# Fitting an antibody to an acidic face of a Bdellovibrionales antitoxin

The site on this Bdellovibrionales antitoxin poses a mixed chemical problem. Acidic side chains surround small hydrophobic patches, and a neighboring strand offers backbone hydrogen bonds. The binder, an antibody Fv, has to cover the nonpolar surface without leaving buried charges unpaired.

Target sequence: MQSANAKKFRSELKDYMDAAVGEPVRINRRDGQSFILMAEEIYDEFRNEIQSLQRRLLGMNEIVDGKTKPIARGEDRTARFKKK

Starting design: VH: QVQLQESGPGLVKPSETLSLTCTVSGGPPISENDTLGWIRQPPGKGLEWIGSIRIGESPYYNPSLKSRVTISVDTSKNQFSLKMNSMTAADTAVYYCARHIRPGTIDIGSPPPKPKFYWGQGTLVTVSS VL: QSALTQPPSVSGAPGQRVAISCTGSSANSESRPIIHWYQQLPRTAPKLLIYGNSVRPSGVPDRFSGSQSGTSASLVITGLQPEDEADYFCQSFGYVTGLRVFGTGTKVTVL

Modelled complex:
């Protein structure tokens, strides 16, 4: 691949990435398939929110278990959610 | 060429409700790619975000103001609005509306559109007896 | 309640370089923030100067540049001009939370 082609590719990619730095963009391919381009910071926000929701859900399960019987000492309480 | 114009009363009595409207003109109408927002600036002080709405989603509000703020959109009139209850002297400020047009959906092979950001000129709202 | 911290003022002679820091809690909890920068000339509405940490909109001179590292962001003005005398605000943006937080603002004075 010639150096001029590499410069053109980097310039076009930069334009798409610049469009996505603040908010996600949807990219449609000619075959009808769609993709989301987003900044890594936004992807990390989604991951962190999912993990936060999972932790809150785990905490609610422990509250319900605490009302009916104590959690046995020494057991890994997270084992019930770590399958696969 | 896109213009945003705030309208509403310049004077509000304490405890009453502020109602402002932003009218969008001179460019594409409000659509699915818009985020619309309100910001205020007390005289001689910094900027404070009040809230925003992405079209098709519930509004987002500054947590310190959330209990008394409502933002709404009327796409048929190309307008969006701010209501703020229980006004006090501390709410005296210049109020700005703002519009962010996102790139949205891009067909591969087309030049990506650039995001566009617009502000109104601002309107002073004084809270006084 | 928390504004991003900026220096209250910075100054420089024409042609010099000034930098404005922006530090503190972001609009999102655990992620690196998306930072926008605004310029506000006297008695005017703010204008977007940099978005998404480092991208210049059309019409913004290339002497303005933005960067972000960790919890800190920076706006740099090189080749300082008299017309750059203004207030500058950073804003953090959390896409998922939808929250926005402005910085305290920095007055740039051209000597």
């Amino acid at each position: 691949m010639q150096s001029a082609n590499a410069k053109k590719f980097r310039s076009e990619l930069k334009d798409y990435m610049d469009a996505a730095v603040g908010e996600p963009v949807r990219i449609n391919r000619r075959d009808g398939q769609s993709f989301i381009l987003m900044a890594e910071e936004i992807y990390d926000e989604f991951r962190n929110e999912i993990q936060s929701l999972q932790r809150r859900l785990l905490g609610m399960n422990e509250i319900v278990d605490g009302k009916t019987k104590p959690i046995a000492r020494g057991e890994d309480r997270t084992a019930r959610f770590k399958k696969k | 060429q896109v213009q945003l114009q705030e309208s509403g009363p310049g004077l509000v009595k304490p405890s009453e409700t502020l109602s402002l409207t932003c009218t969008v003109s001179g460019g594409p109408p409000i659509s699915e790619n818009d985020t619309l927002g309100w910001i205020r600036q007390p005289p001689g002080k910094g900027l404070e975000w009040i809230g925003s709405i992405r079209i098709g989603e519930s509004p987002y509000y500054n947590p310190s103001l959330k209990s008394r703020v409502t933002i709404s959109v009327d796409t048929s009139k190309n307008q969006f609005s701010l209501k703020m209850n229980s006004m006090t002297a501390a709410d005296t400020a210049v109020y700005y509306c703002a519009r962010h047009i996102r790139p949205g959906t891009i067909d591969i092979g087309s030049p990506p559109p650039k995001p566009k950001f617009y502000w109104g000129q601002g309107t002073l709202v004084t809270v006084s007896s | 309640q928390s504004a991003l911290t900026q220096p209250p003022s910075v100054s420089g002679a024409p042609g010099q370089r000034v930098a404005i820091s922006c530090t503190g809690s972001s609009a999102n909890s655990e992620s690196r923030p998306i930072i926008h920068w605004y310029q506000q000339l006297p008695r005017t509405a703010p204008k977007l100067l940099i978005y998404g940490n480092s991208v210049r909109p059309s019409g913004v001179p290339d002497r303005f540049s933005g960067s972000q590292s960790g919890t800190s962001a920076s706006l740099v003005i090189t080749g300082l001009q008299p017309e750059d005398e203004a207030d500058y605000f950073c804003q953090s943006f959390g896409y998922v939370t939808g929250l926005r937080v402005f910085g305290t603002g920095t007055k740039v004075t051209v000597l």

All structures and effects on binding here are a prediction model's informed guesses, and none is measured. Antibody residues are labeled VH or VL, and the others belong to the target. Numbering runs sequentially along each chain, following no antibody convention. Each round mutates the parent sequence, meaning the best design so far.

## Round 1: VH 112

The mutation is valine in place of VH Pro112, a CDR-H3 residue resting against the target's helical Asp15 and Tyr16. The predicted effect on binding is favorable, and valine joins the parent sequence.

Valine touches the same pair, while the backbone hydrogen bonds from VH Gly109 and VH Ser110 to Tyr16 disappear. Removing proline's ring may let the loop settle differently while keeping a nonpolar contact.

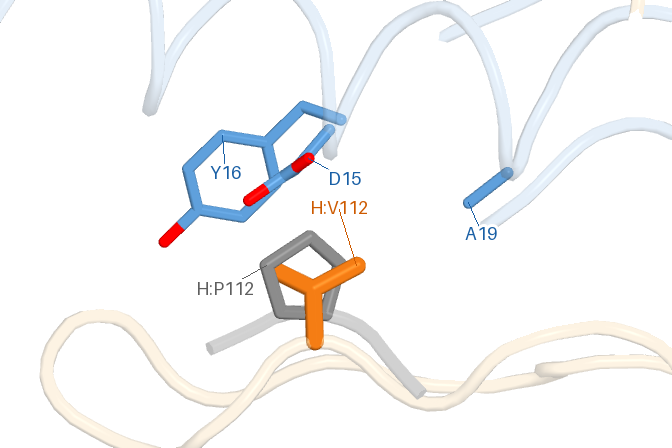
Valine (orange) in place of VH Pro112 (gray), beside target Asp15, Tyr16 and Ala19 (blue). Each close-up shows one of several predicted models, with close polar atoms joined by dashes; the description keeps to bonds found in a majority of the models.

## Round 2: VH 109

Alanine goes in place of VH Gly109, which grazes Tyr16 and Arg30 from CDR-H3. The computed call on binding is unfavorable, so glycine stays.

Alanine only brushes Asn5 and Lys8, and neighboring VH Ile108 leaves Tyr16 and Arg29 for Asn5. Glycine may permit a loop shape that an added methyl group disturbs.

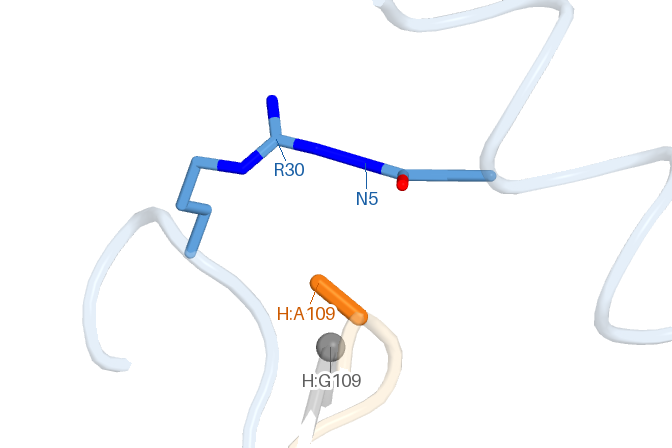
Alanine in place of VH Gly109, with target Asn5 and Arg30.

## Round 3: VH 54

This round puts tyrosine in place of VH Arg54, a CDR-H2 residue just within reach of Glu23. The variant shows essentially unchanged predicted binding and is not kept.

Tyrosine packs against and hydrogen-bonds to both Glu23 and Arg80, and VH Glu57 reaches Arg77 and Ala79. Losses elsewhere, including the hydrogen bond from VH His100 to Glu23, may offset these gains.

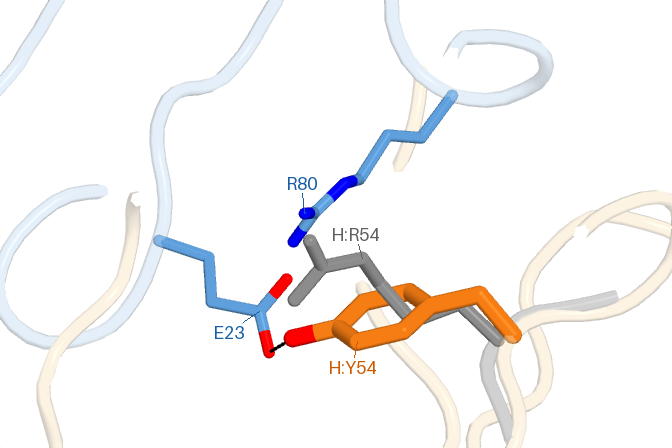
Tyrosine in place of VH Arg54 near target Glu23 and Arg80, with the old binder overlaid on the new pose.

## Round 4: VH 103, 106 and 110

CDR-H3 receives tryptophan in place of both VH Pro103 and VH Ile106, and tyrosine in place of VH Ser110. The proline contacts Ala19 and Val25, and the serine skims Tyr16. The isoleucine lies on Tyr16 and Val25, pairing its backbone with Arg26 and Asn28. The predicted effect is strongly unfavorable, and the parent sequence stands.

Both tryptophans reach Tyr16 and the backbone pairing survives, but VH Ile108 loses Tyr16 and the new tyrosine finds no steady partner. Crowding is plausible, though no single mutation can be blamed.

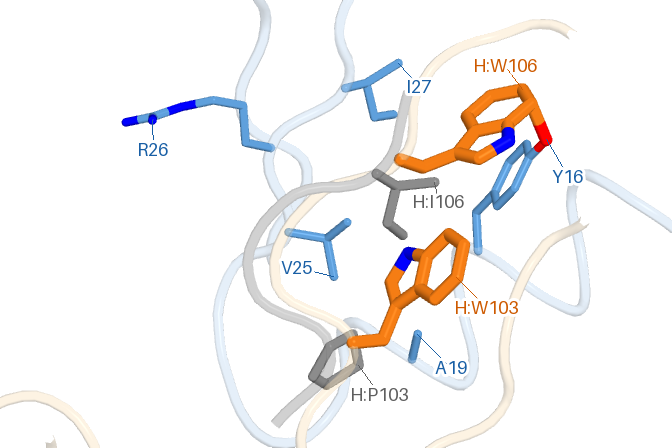
Tryptophans in place of VH Pro103 and VH Ile106, with target Tyr16, Ala19, Val25, Arg26 and Ile27.

## Round 5: VH 104, 106 and 112

Here leucine goes in place of VH Gly104, valine in place of VH Ile106, and threonine in place of VH Val112. The original residues respectively bond to Arg26's backbone, cover Tyr16 and Val25, and touch Asp15 and Tyr16. The modelled call is unfavorable, and the set is dropped.

Each replacement keeps those contacts, yet VH His100 loses Glu23 and VH Pro103 loses Val25. Less nonpolar surface at VH 106 and 112 could contribute, but the three effects cannot be separated.

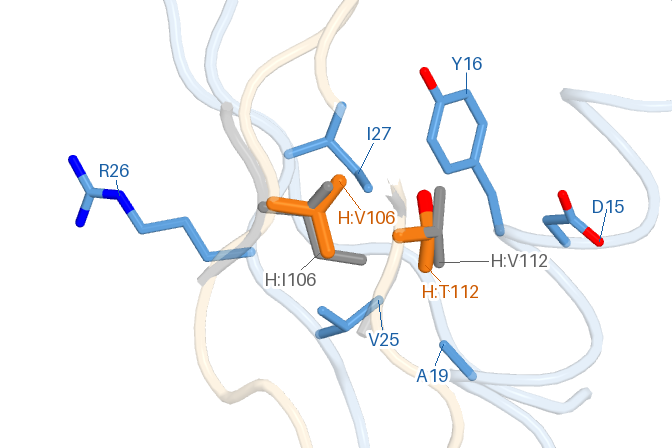
Valine in place of VH Ile106 and threonine in place of VH Val112, with target residues including Asp15, Tyr16 and Val25.

## Round 6: VL 29

Threonine is tried in place of VL Ser29, a CDR-L1 residue with no lasting target contact. The variant shows about the same predicted binding, so serine remains.

Threonine also fails to engage the target, which probably explains the indifference.

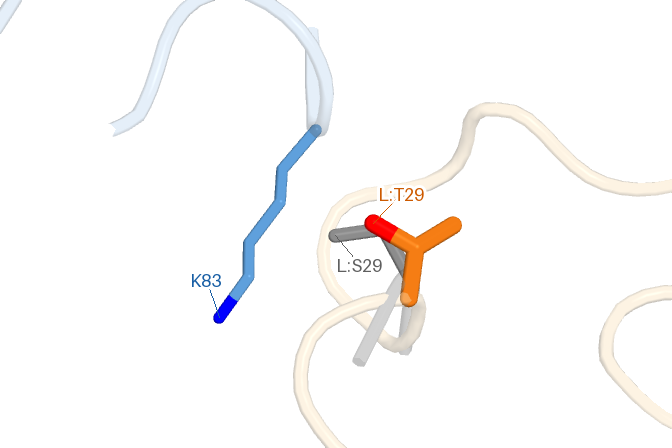
Threonine in place of VL Ser29, with target Lys83.

## Round 7: VH 112, VL 28 and VL 93

The mutations are glutamine in place of VH Val112, aspartate in place of VL Asn28, and glycine in place of VL Phe93. The valine sits on Asp15 and Tyr16. Both VL residues lightly touch Glu45, and the phenylalanine also brushes Gly22 and Glu23. The expected effect on binding is strongly unfavorable, and none is retained.

The variant cannot be placed reliably on the target, so contacts offer no explanation. Possible causes include a lost nonpolar contact, added negative charge near Glu45, and a less supported CDR-L3.

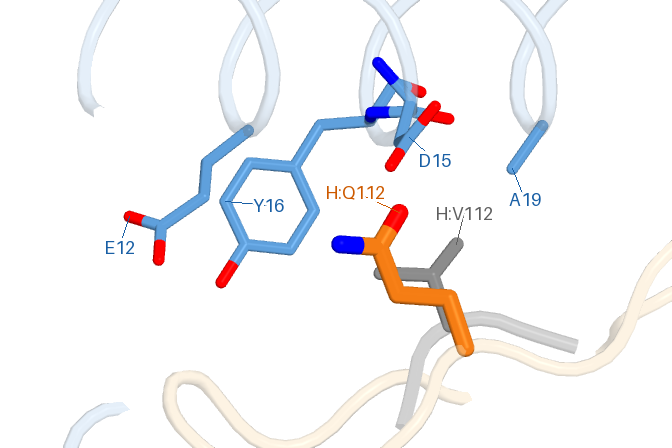
Glutamine in place of VH Val112, with target Glu12, Asp15, Tyr16 and Ala19.

## Round 8: VL 95

Phenylalanine goes in place of VL Tyr95, whose ring meets Glu23, Pro24, Ile42 and Phe46 while its backbone bonds to Glu45. The computed call is neutral, and tyrosine stays.

All these contacts persist, suggesting that the hydroxyl adds little at this CDR-L3 position.

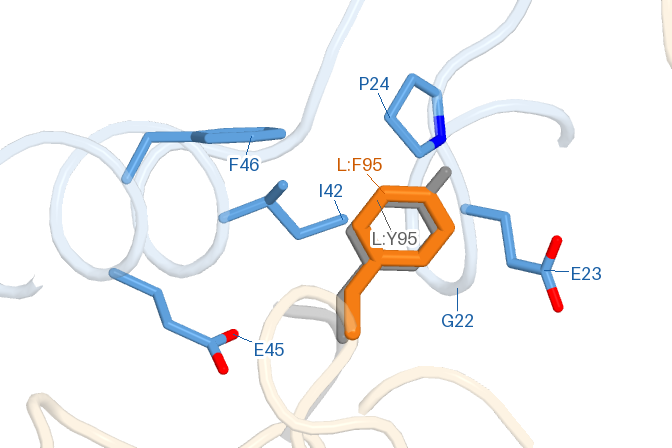
Phenylalanine in place of VL Tyr95, among target Gly22, Glu23, Pro24, Ile42, Glu45 and Phe46.

## Round 9: VH 107

The mutation is glutamate in place of VH Asp107, which hydrogen-bonds to Asn28 from CDR-H3. The variant shows little change in predicted binding and is set aside.

Glutamate keeps the bond and adds packing against Asn28. Either length of acidic side chain apparently serves.

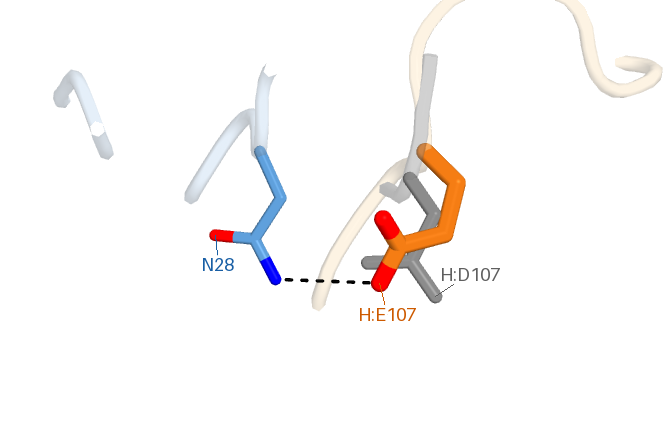
Glutamate in place of VH Asp107, beside target Asn28.

## Round 10: VH 103, VH 108 and VL 34

This round combines methionine in place of VH Pro103, arginine in place of VH Ile108, and tyrosine in place of VL Ile34. The proline touches Ala19 and Val25. VH Ile108 covers Tyr16, Ile27 and Arg29 and pairs with Asn28's backbone, while VL Ile34 meets Gly22 and Ile42. The predicted effect is strongly unfavorable, leaving the parent sequence unchanged.

Methionine ends up against Gln2, arginine has no stable contact, and tyrosine lies on Val21 and Gly22. CDR-H3 seems dislodged, perhaps partly because arginine suits neither a hydrophobic patch nor nearby Arg29, but its role is not isolated.

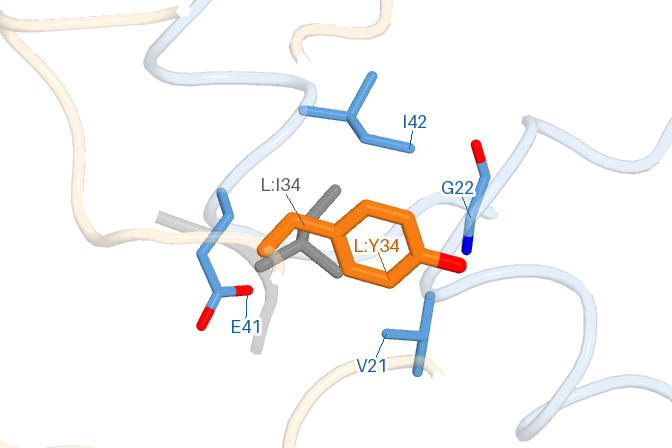
Tyrosine in place of VL Ile34, with target Val21, Gly22, Glu41 and Ile42.

## Round 11: VL 94

Arginine goes in place of VL Gly94, a CDR-L3 residue that scarcely reaches Glu45. The modelled call on binding is favorable, and arginine is carried forward.

It packs against Glu45, while VL Ile34 trades Gly22 for Glu41. Added contact and positive charge beside an acidic helix probably help, although no salt bridge is evident for this arginine.

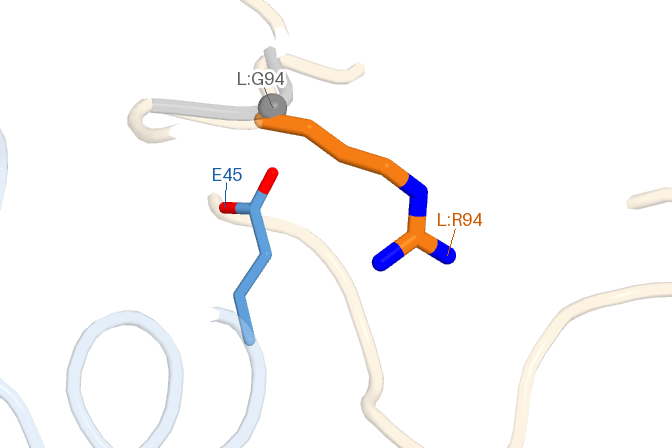
Arginine in place of VL Gly94, beside target Glu45.

## Round 12: VH 102

Threonine is tried in place of VH Arg102, which lies against Glu23 and forms a salt bridge with it. The variant shows roughly unchanged predicted binding, so arginine remains.

Threonine preserves the packing without the bridge. The charge pair may barely repay the cost of shedding its surrounding water.

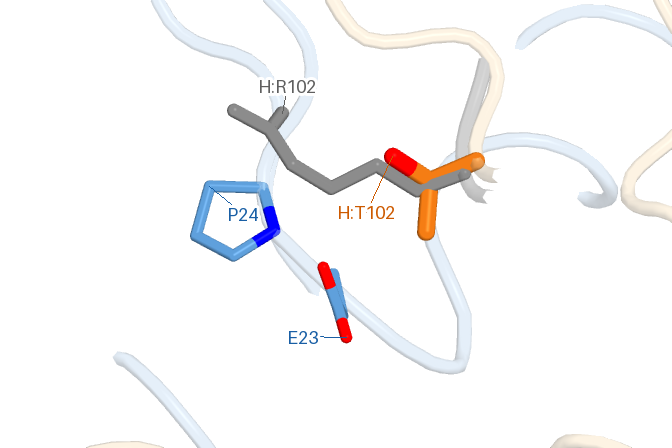
Threonine in place of VH Arg102, with target Glu23 and Pro24.

## Round 13: VH 35, 104 and 115

The mutations are isoleucine in place of VH Thr35, leucine in place of VH Gly104, and asparagine in place of VH Pro115. The threonine grazes Glu23 from CDR-H1, the glycine pairs with Arg26's backbone, and the proline has no consistent contact. The predicted effect is favorable, and all three enter the parent sequence.

Isoleucine presses against Glu23, leucine keeps the backbone bond, and asparagine hydrogen-bonds to Ala19's backbone. VH Arg54 also gains a salt bridge to Glu23, and VH Ile106 reaches Ile27. These additions plausibly help, but credit belongs to the set, especially since the same leucine appears in round 5's unfavorable combination.

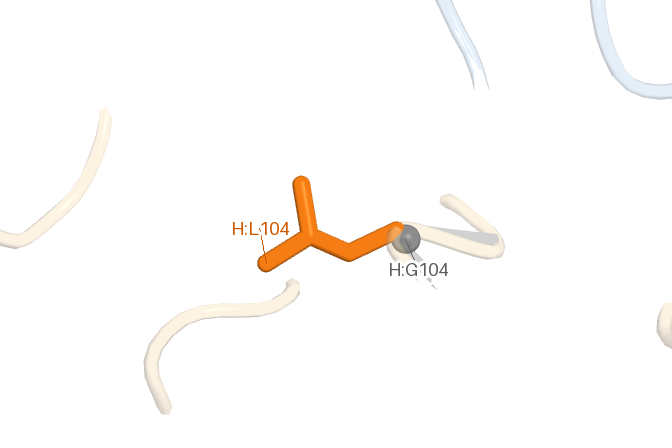
Leucine in place of VH Gly104, with no target residue close enough to draw.

## Round 14: VH 108

Valine goes in place of VH Ile108, which contacts Tyr16, Ile27 and Arg29 and pairs with Asn28's backbone. The computed call is neutral, and isoleucine is retained.

Valine keeps only the backbone bond and the Arg29 contact, suggesting that the remaining packing is dispensable while the loop stays seated.

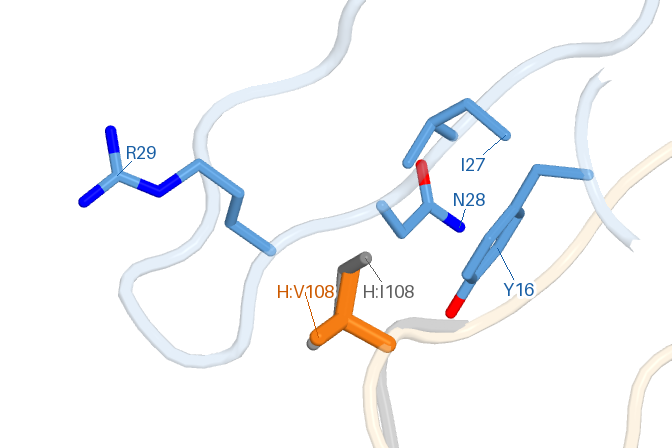
Valine in place of VH Ile108, with target Tyr16, Ile27, Asn28 and Arg29.

## Round 15: VH 112

The mutation is leucine in place of VH Val112, still resting on Asp15 and Tyr16. The variant shows similar predicted binding, so valine stays.

Leucine holds both contacts, although VH Pro103 loses Ala19. The position seems to accept either aliphatic side chain without rewarding extra size.

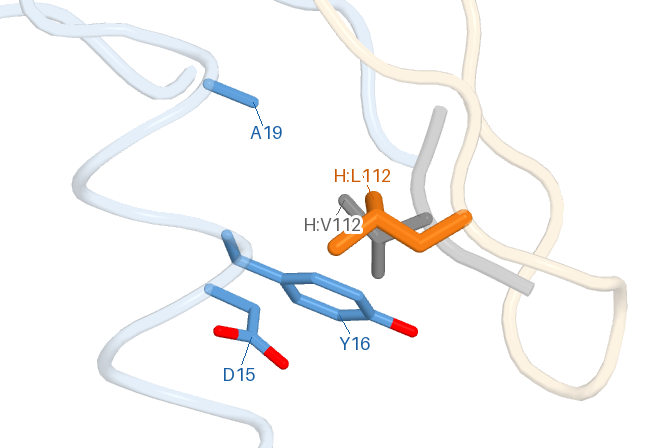
Leucine in place of VH Val112, with target Asp15, Tyr16 and Ala19.

## The resulting design

The best design emerges from round 13 and carries VH Ile35, VH Leu104, VH Val112, VH Asn115 and VL Arg94. It is predicted to bind far better than the start, with moderate confidence in the modelled interface.

Final sequence: VH: QVQLQESGPGLVKPSETLSLTCTVSGGPPISENDILGWIRQPPGKGLEWIGSIRIGESPYYNPSLKSRVTISVDTSKNQFSLKMNSMTAADTAVYYCARHIRPLTIDIGSPVPKNKFYWGQGTLVTVSS VL: QSALTQPPSVSGAPGQRVAISCTGSSANSESRPIIHWYQQLPRTAPKLLIYGNSVRPSGVPDRFSGSQSGTSASLVITGLQPEDEADYFCQSFRYVTGLRVFGTGTKVTVL

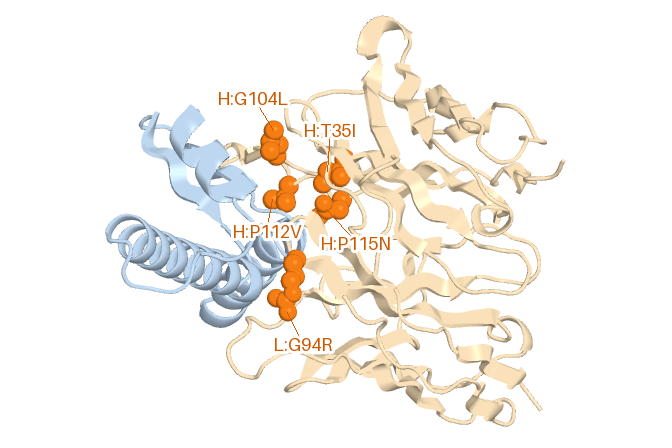
The final complex, with the target pale blue, the binder pale orange and the mutated side chains as orange spheres.

## What this target wants

The predictions favor a CDR-H3 whose backbone pairs with target Arg26 and Asn28 through VH 104, 106 and 108. Medium aliphatic side chains suit the surface around Tyr16: isoleucine at VH 106, isoleucine or valine at VH 108, and valine or leucine at VH 112. Glycine is preferred to alanine at VH 109.

Along the acidic helix, they favor arginine at VL 94 and accept tyrosine or phenylalanine at VL 95, against Ile42 and Phe46. VH Ile35, VH Leu104 and VH Asn115 are supported as a group, while the salt bridge from VH 102 to Glu23 appears optional.

The predictions disfavor combinations that load CDR-H3 with large aromatics or put polar or charged side chains at its nonpolar contacts, although those warnings rest on mutations made together.